Student: What is the target, and how does the starting design sit on it?

The target is a DUF5329 domain-containing protein from an unclassified Cellvibrio, possibly just one domain: MKHILSLVLLSLCFATHAEDLDLSTKQEIEHLFNYLKDSGCEFNRNGTWYGSSEAVNHLRKKYDYLVGKGMLTSSEAFIQKAASESSMSGKPYQVKCAEKEVVLSSLWFTAELKKYRNSHSR

The starting antibody Fv, numbered sequentially along each chain: VH: EVQLQQSGAELVRPGASVKLSCTASGFDFTDGSMHWVKQRPEQGLEWIGRIDTDSGTTRYAPKFQDKATITADTSSNTAYLQLSSLTSEDTAVYYCTRRALYTTGLVDYWGQGTTLTVSS VL: DIQMTQTTSSLSASLGDRVTISCRASQDIGGMLNWYQQKPDGTVKLLIYYASRLQSGVPSRFSGSGSGTDYSLTISNLEQEDIATYFCQQQYDIRSTFGGGTKLEIK

Predicted starting complex, target first:
């Protein structure tokens, strides 16, 4: 019984430490997903324009992969590693909103991340 | 290696039309957009409009909506600016520009400019 | 249309000086601002894009800053070849617009 209890505590320590580091980052990234979903903008991936819901689904798959591999340390790392360019073609992801110039996905998300942090920094 | 070669100077009479050309080389013409910019003597730059060379979609500044027509021919890698009902206000240098967005940066090249003189 | 304002139309400075040129947008343009140099012979070149990113081949004495509506171009250690007119351009709206330009002269 003592040895079983010790193993459970060690598991909780690892999970707690990783979860604490990722929690505020998870909240920021979830905001970025909602921002894209609600934008009505189009997202260019490998030369094709996708609607915002389909774009969110694609980026969530990349996010889930990176989280599962322990490869995310920040929201900036998410933007760089998942939301900036295709790993297959190297082509940059782009965002097109109505009546706006096409912009790099990385800049589009970075600008919103700054706005989010400013309104939530207390 | 990237070049935007514009057509030569034009001298035209009021009321005429003119078609200026800009031939591109050294890049994929259908990747990005081509823009036209006007500069009157001793004055600033005015954006006329753009054409997205993959779709043919155009957008114009409101001031040029009824003055300018932008087209492109992907088989010759050439963009065109047609100006109608010319007046002395159209006397200017006209630049074509090439714009494309890459991970490594913004590609933004300018042609040498074409001088248009509208004189009676 | 988004109006771009460069309130200083001309500026004189000495070689080696630090010069700052300002540009204001009529609305928040999210850092989607370019800086161009037009030499006296009419040649136009992109210097800075996205407010602060230096274009390849542009000397590091050029830098850009700003956000929202207020932007600036800074030239450190002014050189003779920097005699030019400098234009800002917003690239936020699909219908782009230029500032009126700032002509830089060397004393």
């Amino acid at each position: 019984m003592k040895h079983i209890l010790s193993l459970v505590l060690l598991s909780l320590c690892f999970a707690t430490h990783a979860e604490d580091l990722d929690l505020s980052t998870k909240q920021e990234i979830e905001h970025l997903f909602n921002y894209l979903k609600d934008s009505g903008c189009e997202f260019n991936r490998n030369g094709t324009w996708y609607g915002s819901s389909e774009a969110v689904n694609h980026l969530r798959k990349k996010y889930d992969y990176l989280v599962g591999k322990g490869m995310l340390t920040s929201s900036e790392a998410f933007i760089q590693k998942a939301a900036s360019e295709s790993s297959m073609s190297g082509k940059p992801y782009q965002v097109k909103c109505a009546e706006k110039e096409v912009v790099l996905s990385s800049l589009w998300f970075t600008a919103e991340l700054k706005k989010y942090r400013n309104s939530h920094s207390r | 290696e990237v070049q935007l070669q514009q057509s030569g100077a034009e001298l035209v009479r009021p009321g005429a039309s003119v078609k200026l050309s800009c031939t591109a080389s050294g890049f994929d013409f259908t990747d990005g957009s081509m823009h036209w910019v006007k500069q009157r003597p001793e004055q600033g730059l005015e954006w006329i409009g753009r054409i997205d060379t993959d779709s043919g979609t155009t957008r114009y500044a409101p001031k040029f909506q009824d003055k300018a027509t932008i087209t492109a021919d992907t088989s010759s890698n050439t963009a065109y600016l047609q100006l109608s009902s010319l007046t002395s206000e159209d006397t200017a240098v006209y630049y074509c520009t090439r714009r494309a967005l890459y991970t490594t940066g913004l590609v933004d090249y300018w042609g040498q400019g074409t001088t248009l003189t509208v004189s009676s | 249309d988004i109006q771009m304002t460069q309130t200083t139309s001309s500026l004189s400075a000495s070689l080696g000086d630090r010069v700052t040129i300002s540009c204001r947008a009529s609305q928040d343009i999210g850092g989607m601002l370019n800086w161009y140099q037009q030499k006296p012979d009419g040649t136009v070149k992109l210097l800075i894009y996205y407010a602060s990113r230096l274009q390849s081949g542009v000397p590091s004495r050029f830098s850009g800053s700003g956000s929202g509506t207020d932007y600036s171009l800074t030239i450190s250690n002014l050189e003779q070849e920097d005699i030019a007119t400098y234009f800002c351009q917003q690239q936020y709206d699909i219908r782009s617009t230029f500032g009126g330009g700032t002509k830089l002269e060397i004393k």

Tutor: Nothing here comes from an assay; all structures and effects on binding are a model's predictions. The antibody grips a target loop, where Glu99 forms salt bridges with VH Arg59 and VL Arg95, and Glu101 with VH Arg50. VL Ile94 and Tyr92 make backbone hydrogen bonds to those glutamates. Nearby, VH Leu101, VL Met32 and VL Tyr50 cover a hydrophobic patch formed by the target's Val103, Leu104 and Leu107.

Student: Could you check whether VH L101A with VH Y102R gives the target a stronger partner?

Tutor: No, a weaker one is predicted. In CDR-H3, Leu101 rests against the target's Val103 and Leu104 and has a backbone hydrogen bond to Gln94, while Tyr102 grazes Pro92 and Leu104. The variant cannot be placed reliably. Less hydrophobic cover or the added charge could be responsible.

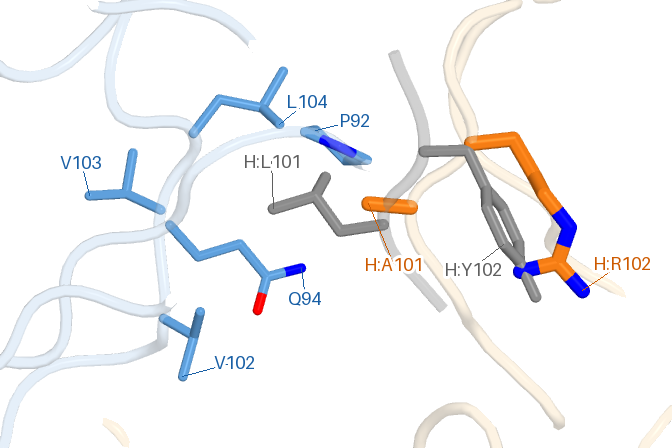
VH L101A and Y102R, overlaid on the earlier pose near target Pro92, Gln94, Val103 and Leu104, with old side chains gray, new ones orange and target residues blue. In every panel, a dashed line is a polar contact in that particular model; the description keeps to bonds found in a majority of the models.

Student: Would VH L101I make the binder better?

Tutor: Probably not; it is predicted to be worse, again with an uncertain pose. Isoleucine is just as hydrophobic but branches closer to the backbone, which may fit poorly against the target's Val103 and Leu104 in this design.

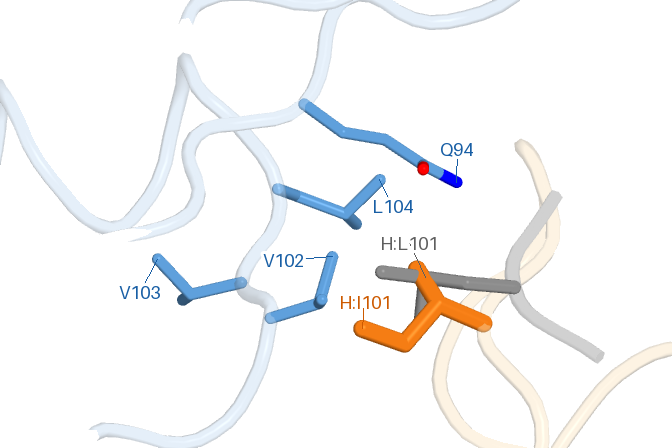
VH L101I beside target Gln94, Val102, Val103 and Leu104.

Student: How does VL Q27N look for binding?

Tutor: Unremarkable, with predicted binding about unchanged. Neither amide makes lasting contact with the target from this CDR-L1 position, so shortening it probably matters little.

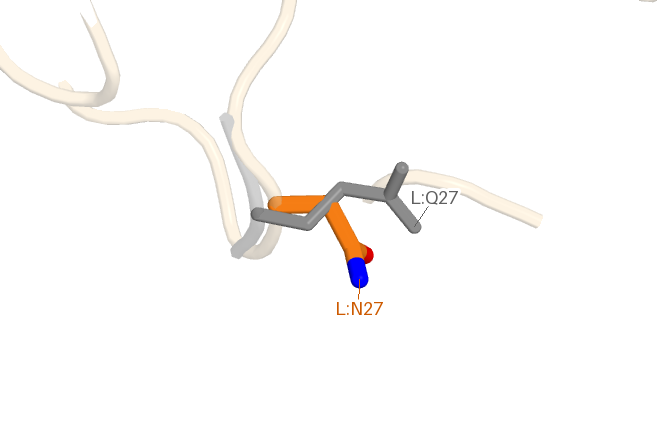
VL Q27N, with the old binder overlaid on the new pose and no target residue close enough to draw.

Student: Weaker or stronger: the binder with VL G30I?

Tutor: Much stronger, by prediction. Glycine in CDR-L1 has no steady contact, whereas isoleucine reaches Ala111 on a target helix, plausibly burying more nonpolar surface. VH Arg99 also gains a salt bridge to the target's Glu101. This variant becomes the baseline.

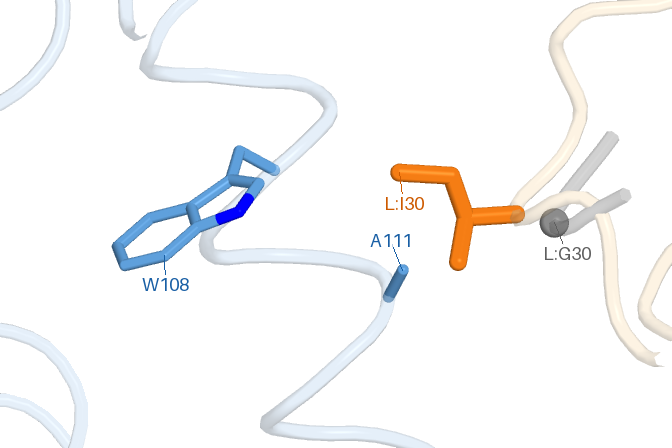
VL G30I beside target Trp108 and Ala111.

Student: Do VH T103W and VL I94N together give the target a stronger partner than that baseline?

Tutor: No, a far weaker one is expected, with no dependable pose. VH Thr103 sits against the target's Pro92, and VL Ile94 against Glu99. Tryptophan may crowd the first spot, or asparagine may be too polar for the second; the pair cannot separate those explanations.

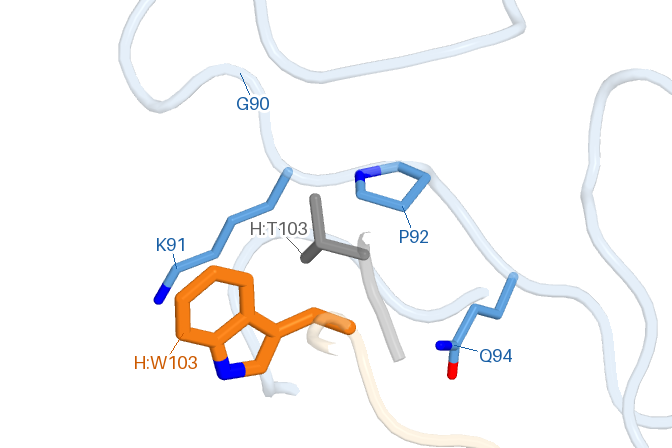
VH T103W near target Gly90, Lys91, Pro92 and Gln94.

Student: Would VH T103E improve the binder?

Tutor: Probably not; its predicted binding looks about the same. Glutamate keeps the contact with the target's Pro92 and also reaches Lys91, but no salt bridge appears despite their opposite charges. The baseline keeps threonine.

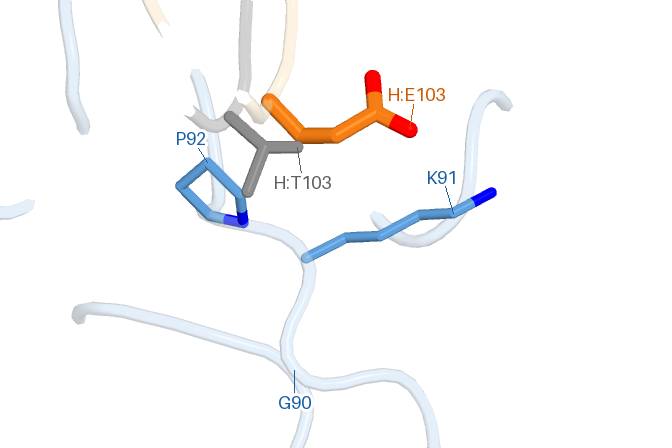
VH T103E beside target Gly90, Lys91 and Pro92.

Student: What is the outlook for VH L101H?

Tutor: Poor; predicted binding deteriorates sharply. Leucine lies against the target's Gln94 and Leu104, while the histidine variant has no trustworthy placement. A flat, polar ring may be a bad match for that partly hydrophobic surface.

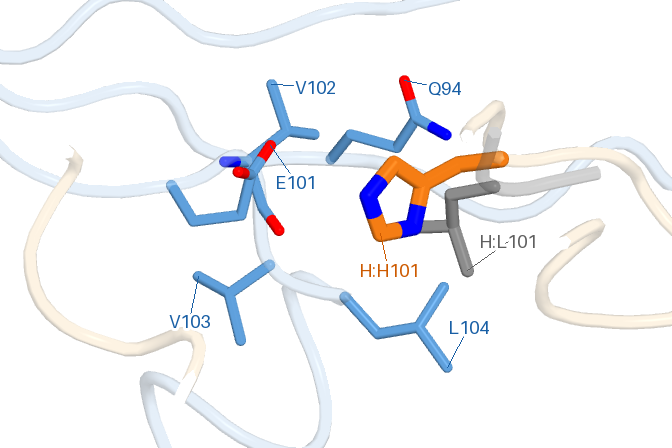
VH L101H near target Gln94, Val102, Val103 and Leu104.

Student: Weaker or stronger with VL Q91V and VL I94L?

Tutor: Stronger in the prediction, so both enter the baseline. In CDR-L3, Val91 only brushes the target's Glu101, as glutamine does. Leu94 keeps the backbone hydrogen bond to Glu99 and extends its contact to Lys100 and Glu101, perhaps fitting along their nonpolar stems. VL Ile30 also reaches the target's Leu107, while VH Arg99 sits less snugly against Glu101. Neither mutation can take sole credit.

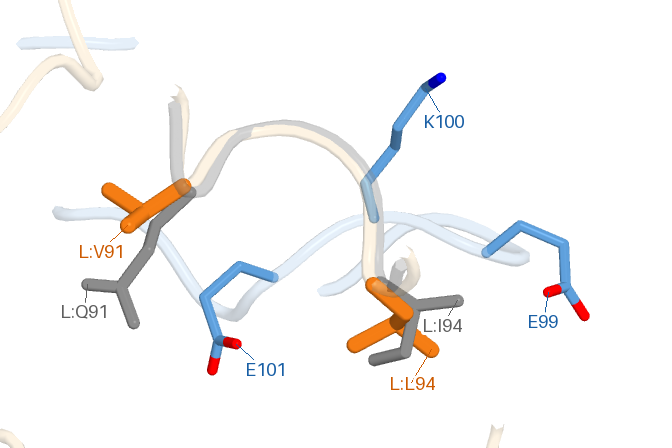
VL I94L and Q91V beside target Glu99, Lys100 and Glu101.

Student: On this baseline, does VH L101I give the target a stronger partner?

Tutor: No, a roughly equivalent one is predicted, so leucine stays. Here it only skims the target's Gln94, Val102 and Leu104. Isoleucine settles against Val102, while VL Ile30 loses the target's Leu107. The same mutation hurts the starting design, so its cost seems to depend on the surrounding interface.

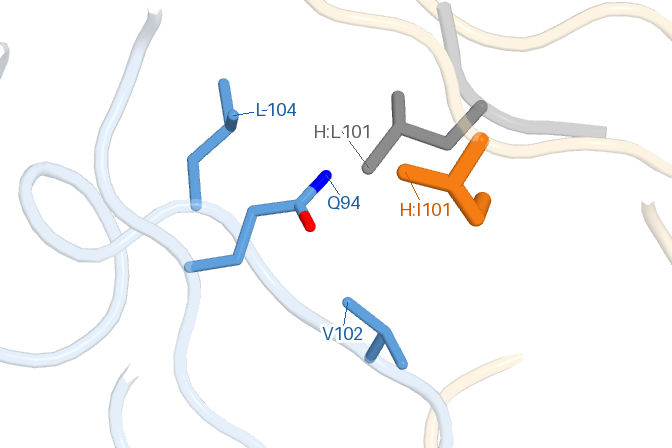
VH L101I near target Gln94, Val102 and Leu104.

Student: Would VH L101R with VL Y92S make the binder better?

Tutor: Probably not; it is modelled as far worse, and the pose shifts. VL Tyr92 normally leans on the target's Lys100 and pairs its backbone with Glu101. Serine instead bonds to the target's Asn34, and the arginine merely grazes His31 and Glu112. VL Ser67 also loses a hydrogen bond to the target's Lys114. Either mutation could be loosening the grip on the loop.

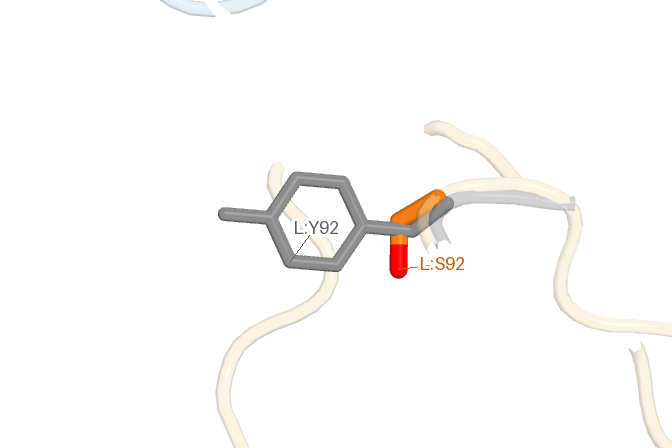
VL Y92S, with the old binder overlaid on the new pose and no target residue close enough to draw.

Student: How do VH L101G and VL L94I look together?

Tutor: Poor; computed binding declines. Glycine retains only a faint touch on the target's Gln94. Isoleucine keeps its hold on Glu99 but gives up Lys100 and Glu101, and VH Thr103 leaves the target's Pro92. Reduced coverage is a plausible cause, though the blame cannot be divided.

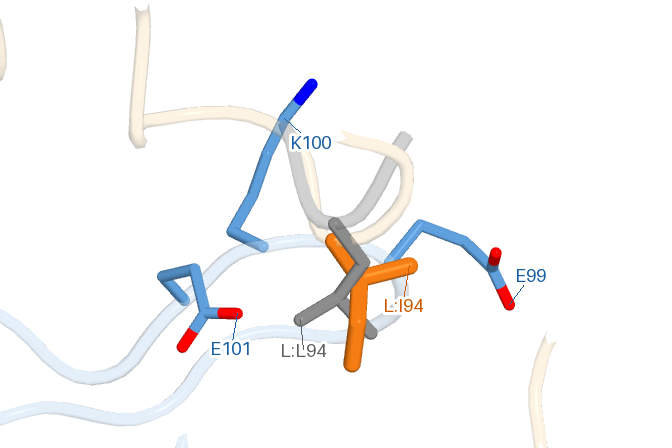
VL L94I beside target Glu99, Lys100 and Glu101.

Student: Weaker or stronger with VL Y50K?

Tutor: Weaker, the model predicts. The tyrosine in CDR-L2 lies against the target's Leu104 and Leu107. Lysine forms a salt bridge with the target's Glu42, but in a different pose. A charge beside those leucines may disfavor the original arrangement.

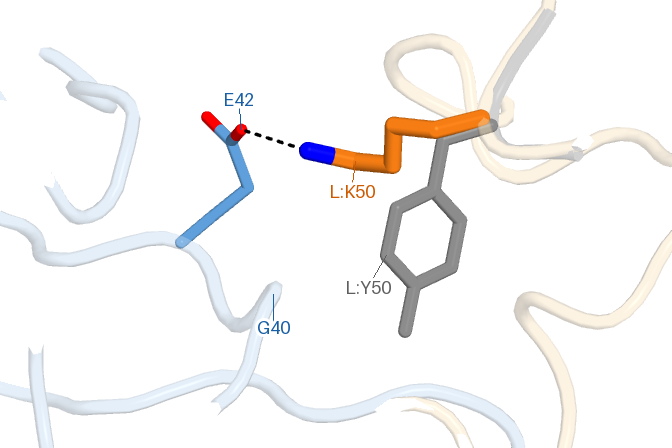
VL Y50K near target Gly40 and Glu42, with the old binder overlaid on the new pose.

Student: Could you check whether VL Y50V gives the target a stronger partner?

Tutor: Yes, a stronger one is predicted, and it becomes the baseline. Yet valine has no persistent target contact, VL Ile30 loses the target's Leu107, and VL Ser67 loses its bond to Lys114. The contacts don't explain the gain, but the aromatic ring appears dispensable.

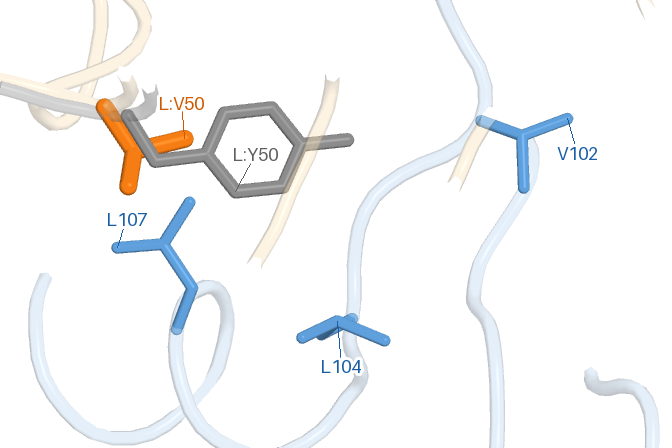
VL Y50V near target Val102, Leu104 and Leu107.

Student: Would VH Y102S improve the binder?

Tutor: Probably not; the prediction is far worse, and the pose becomes doubtful. Tyrosine only just reaches the target's Leu104, too little to explain that loss. Its ring might help shape CDR-H3.

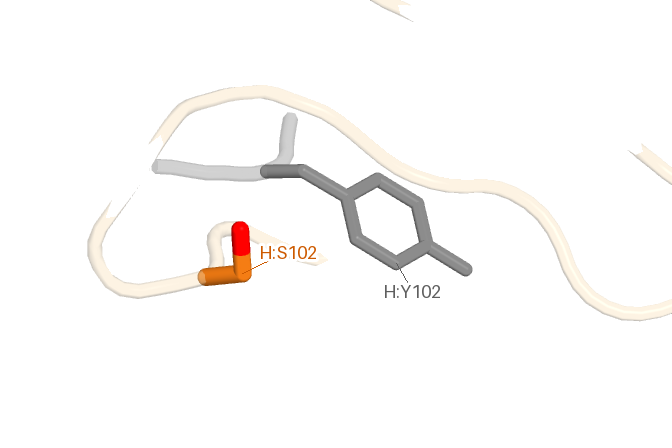
VH Y102S, with no target residue close enough to draw.

Student: Which design comes out best overall?

Tutor: The one carrying VL G30I, Y50V, Q91V and I94L, with VH unchanged. It is predicted to bind far better than the start, with a confidently modelled interface.

Its sequence is: VH: EVQLQQSGAELVRPGASVKLSCTASGFDFTDGSMHWVKQRPEQGLEWIGRIDTDSGTTRYAPKFQDKATITADTSSNTAYLQLSSLTSEDTAVYYCTRRALYTTGLVDYWGQGTTLTVSS VL: DIQMTQTTSSLSASLGDRVTISCRASQDIIGMLNWYQQKPDGTVKLLIYVASRLQSGVPSRFSGSGSGTDYSLTISNLEQEDIATYFCQQVYDLRSTFGGGTKLEIK

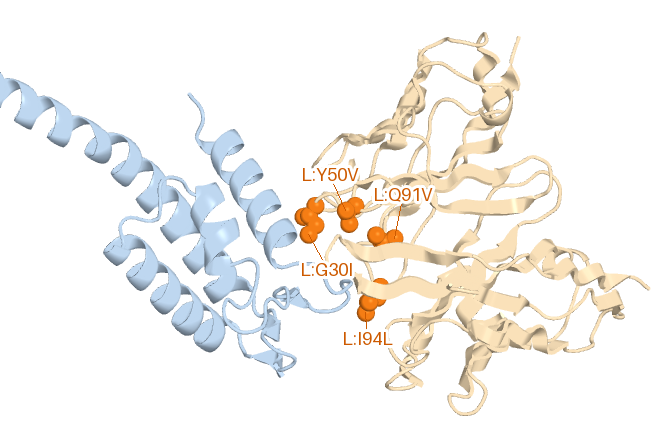
The final complex, with the target pale blue, the binder pale orange and side chains that differ from the start as orange spheres.

Student: So what does this target want from a binder?

Tutor: The predictions favor complementary charges around its loop: VH Arg59 for the target's Glu99, VH Arg50 and Arg99 for Glu101, and VL Asp93 for Lys100. VL Asp28 also pairs with the target's Lys115. These recur or emerge in the models, but no variant tests them directly. VL Tyr92 and Leu94 hold the loop through backbone hydrogen bonds and side-chain contact.

Around that, they favor aliphatic side chains: VL Ile30 against the target's Ala111, and VH Leu101 against Gln94, Val102 and Leu104, with VL Met32 covering Val103 and Leu107. They also favor valine at VL 50 and keeping VH Tyr102. They disfavor lysine at VL 50, serine at VH 102 and histidine at VH 101. Tiny or charged residues at VH 101 look risky too, though those appear only in paired mutations.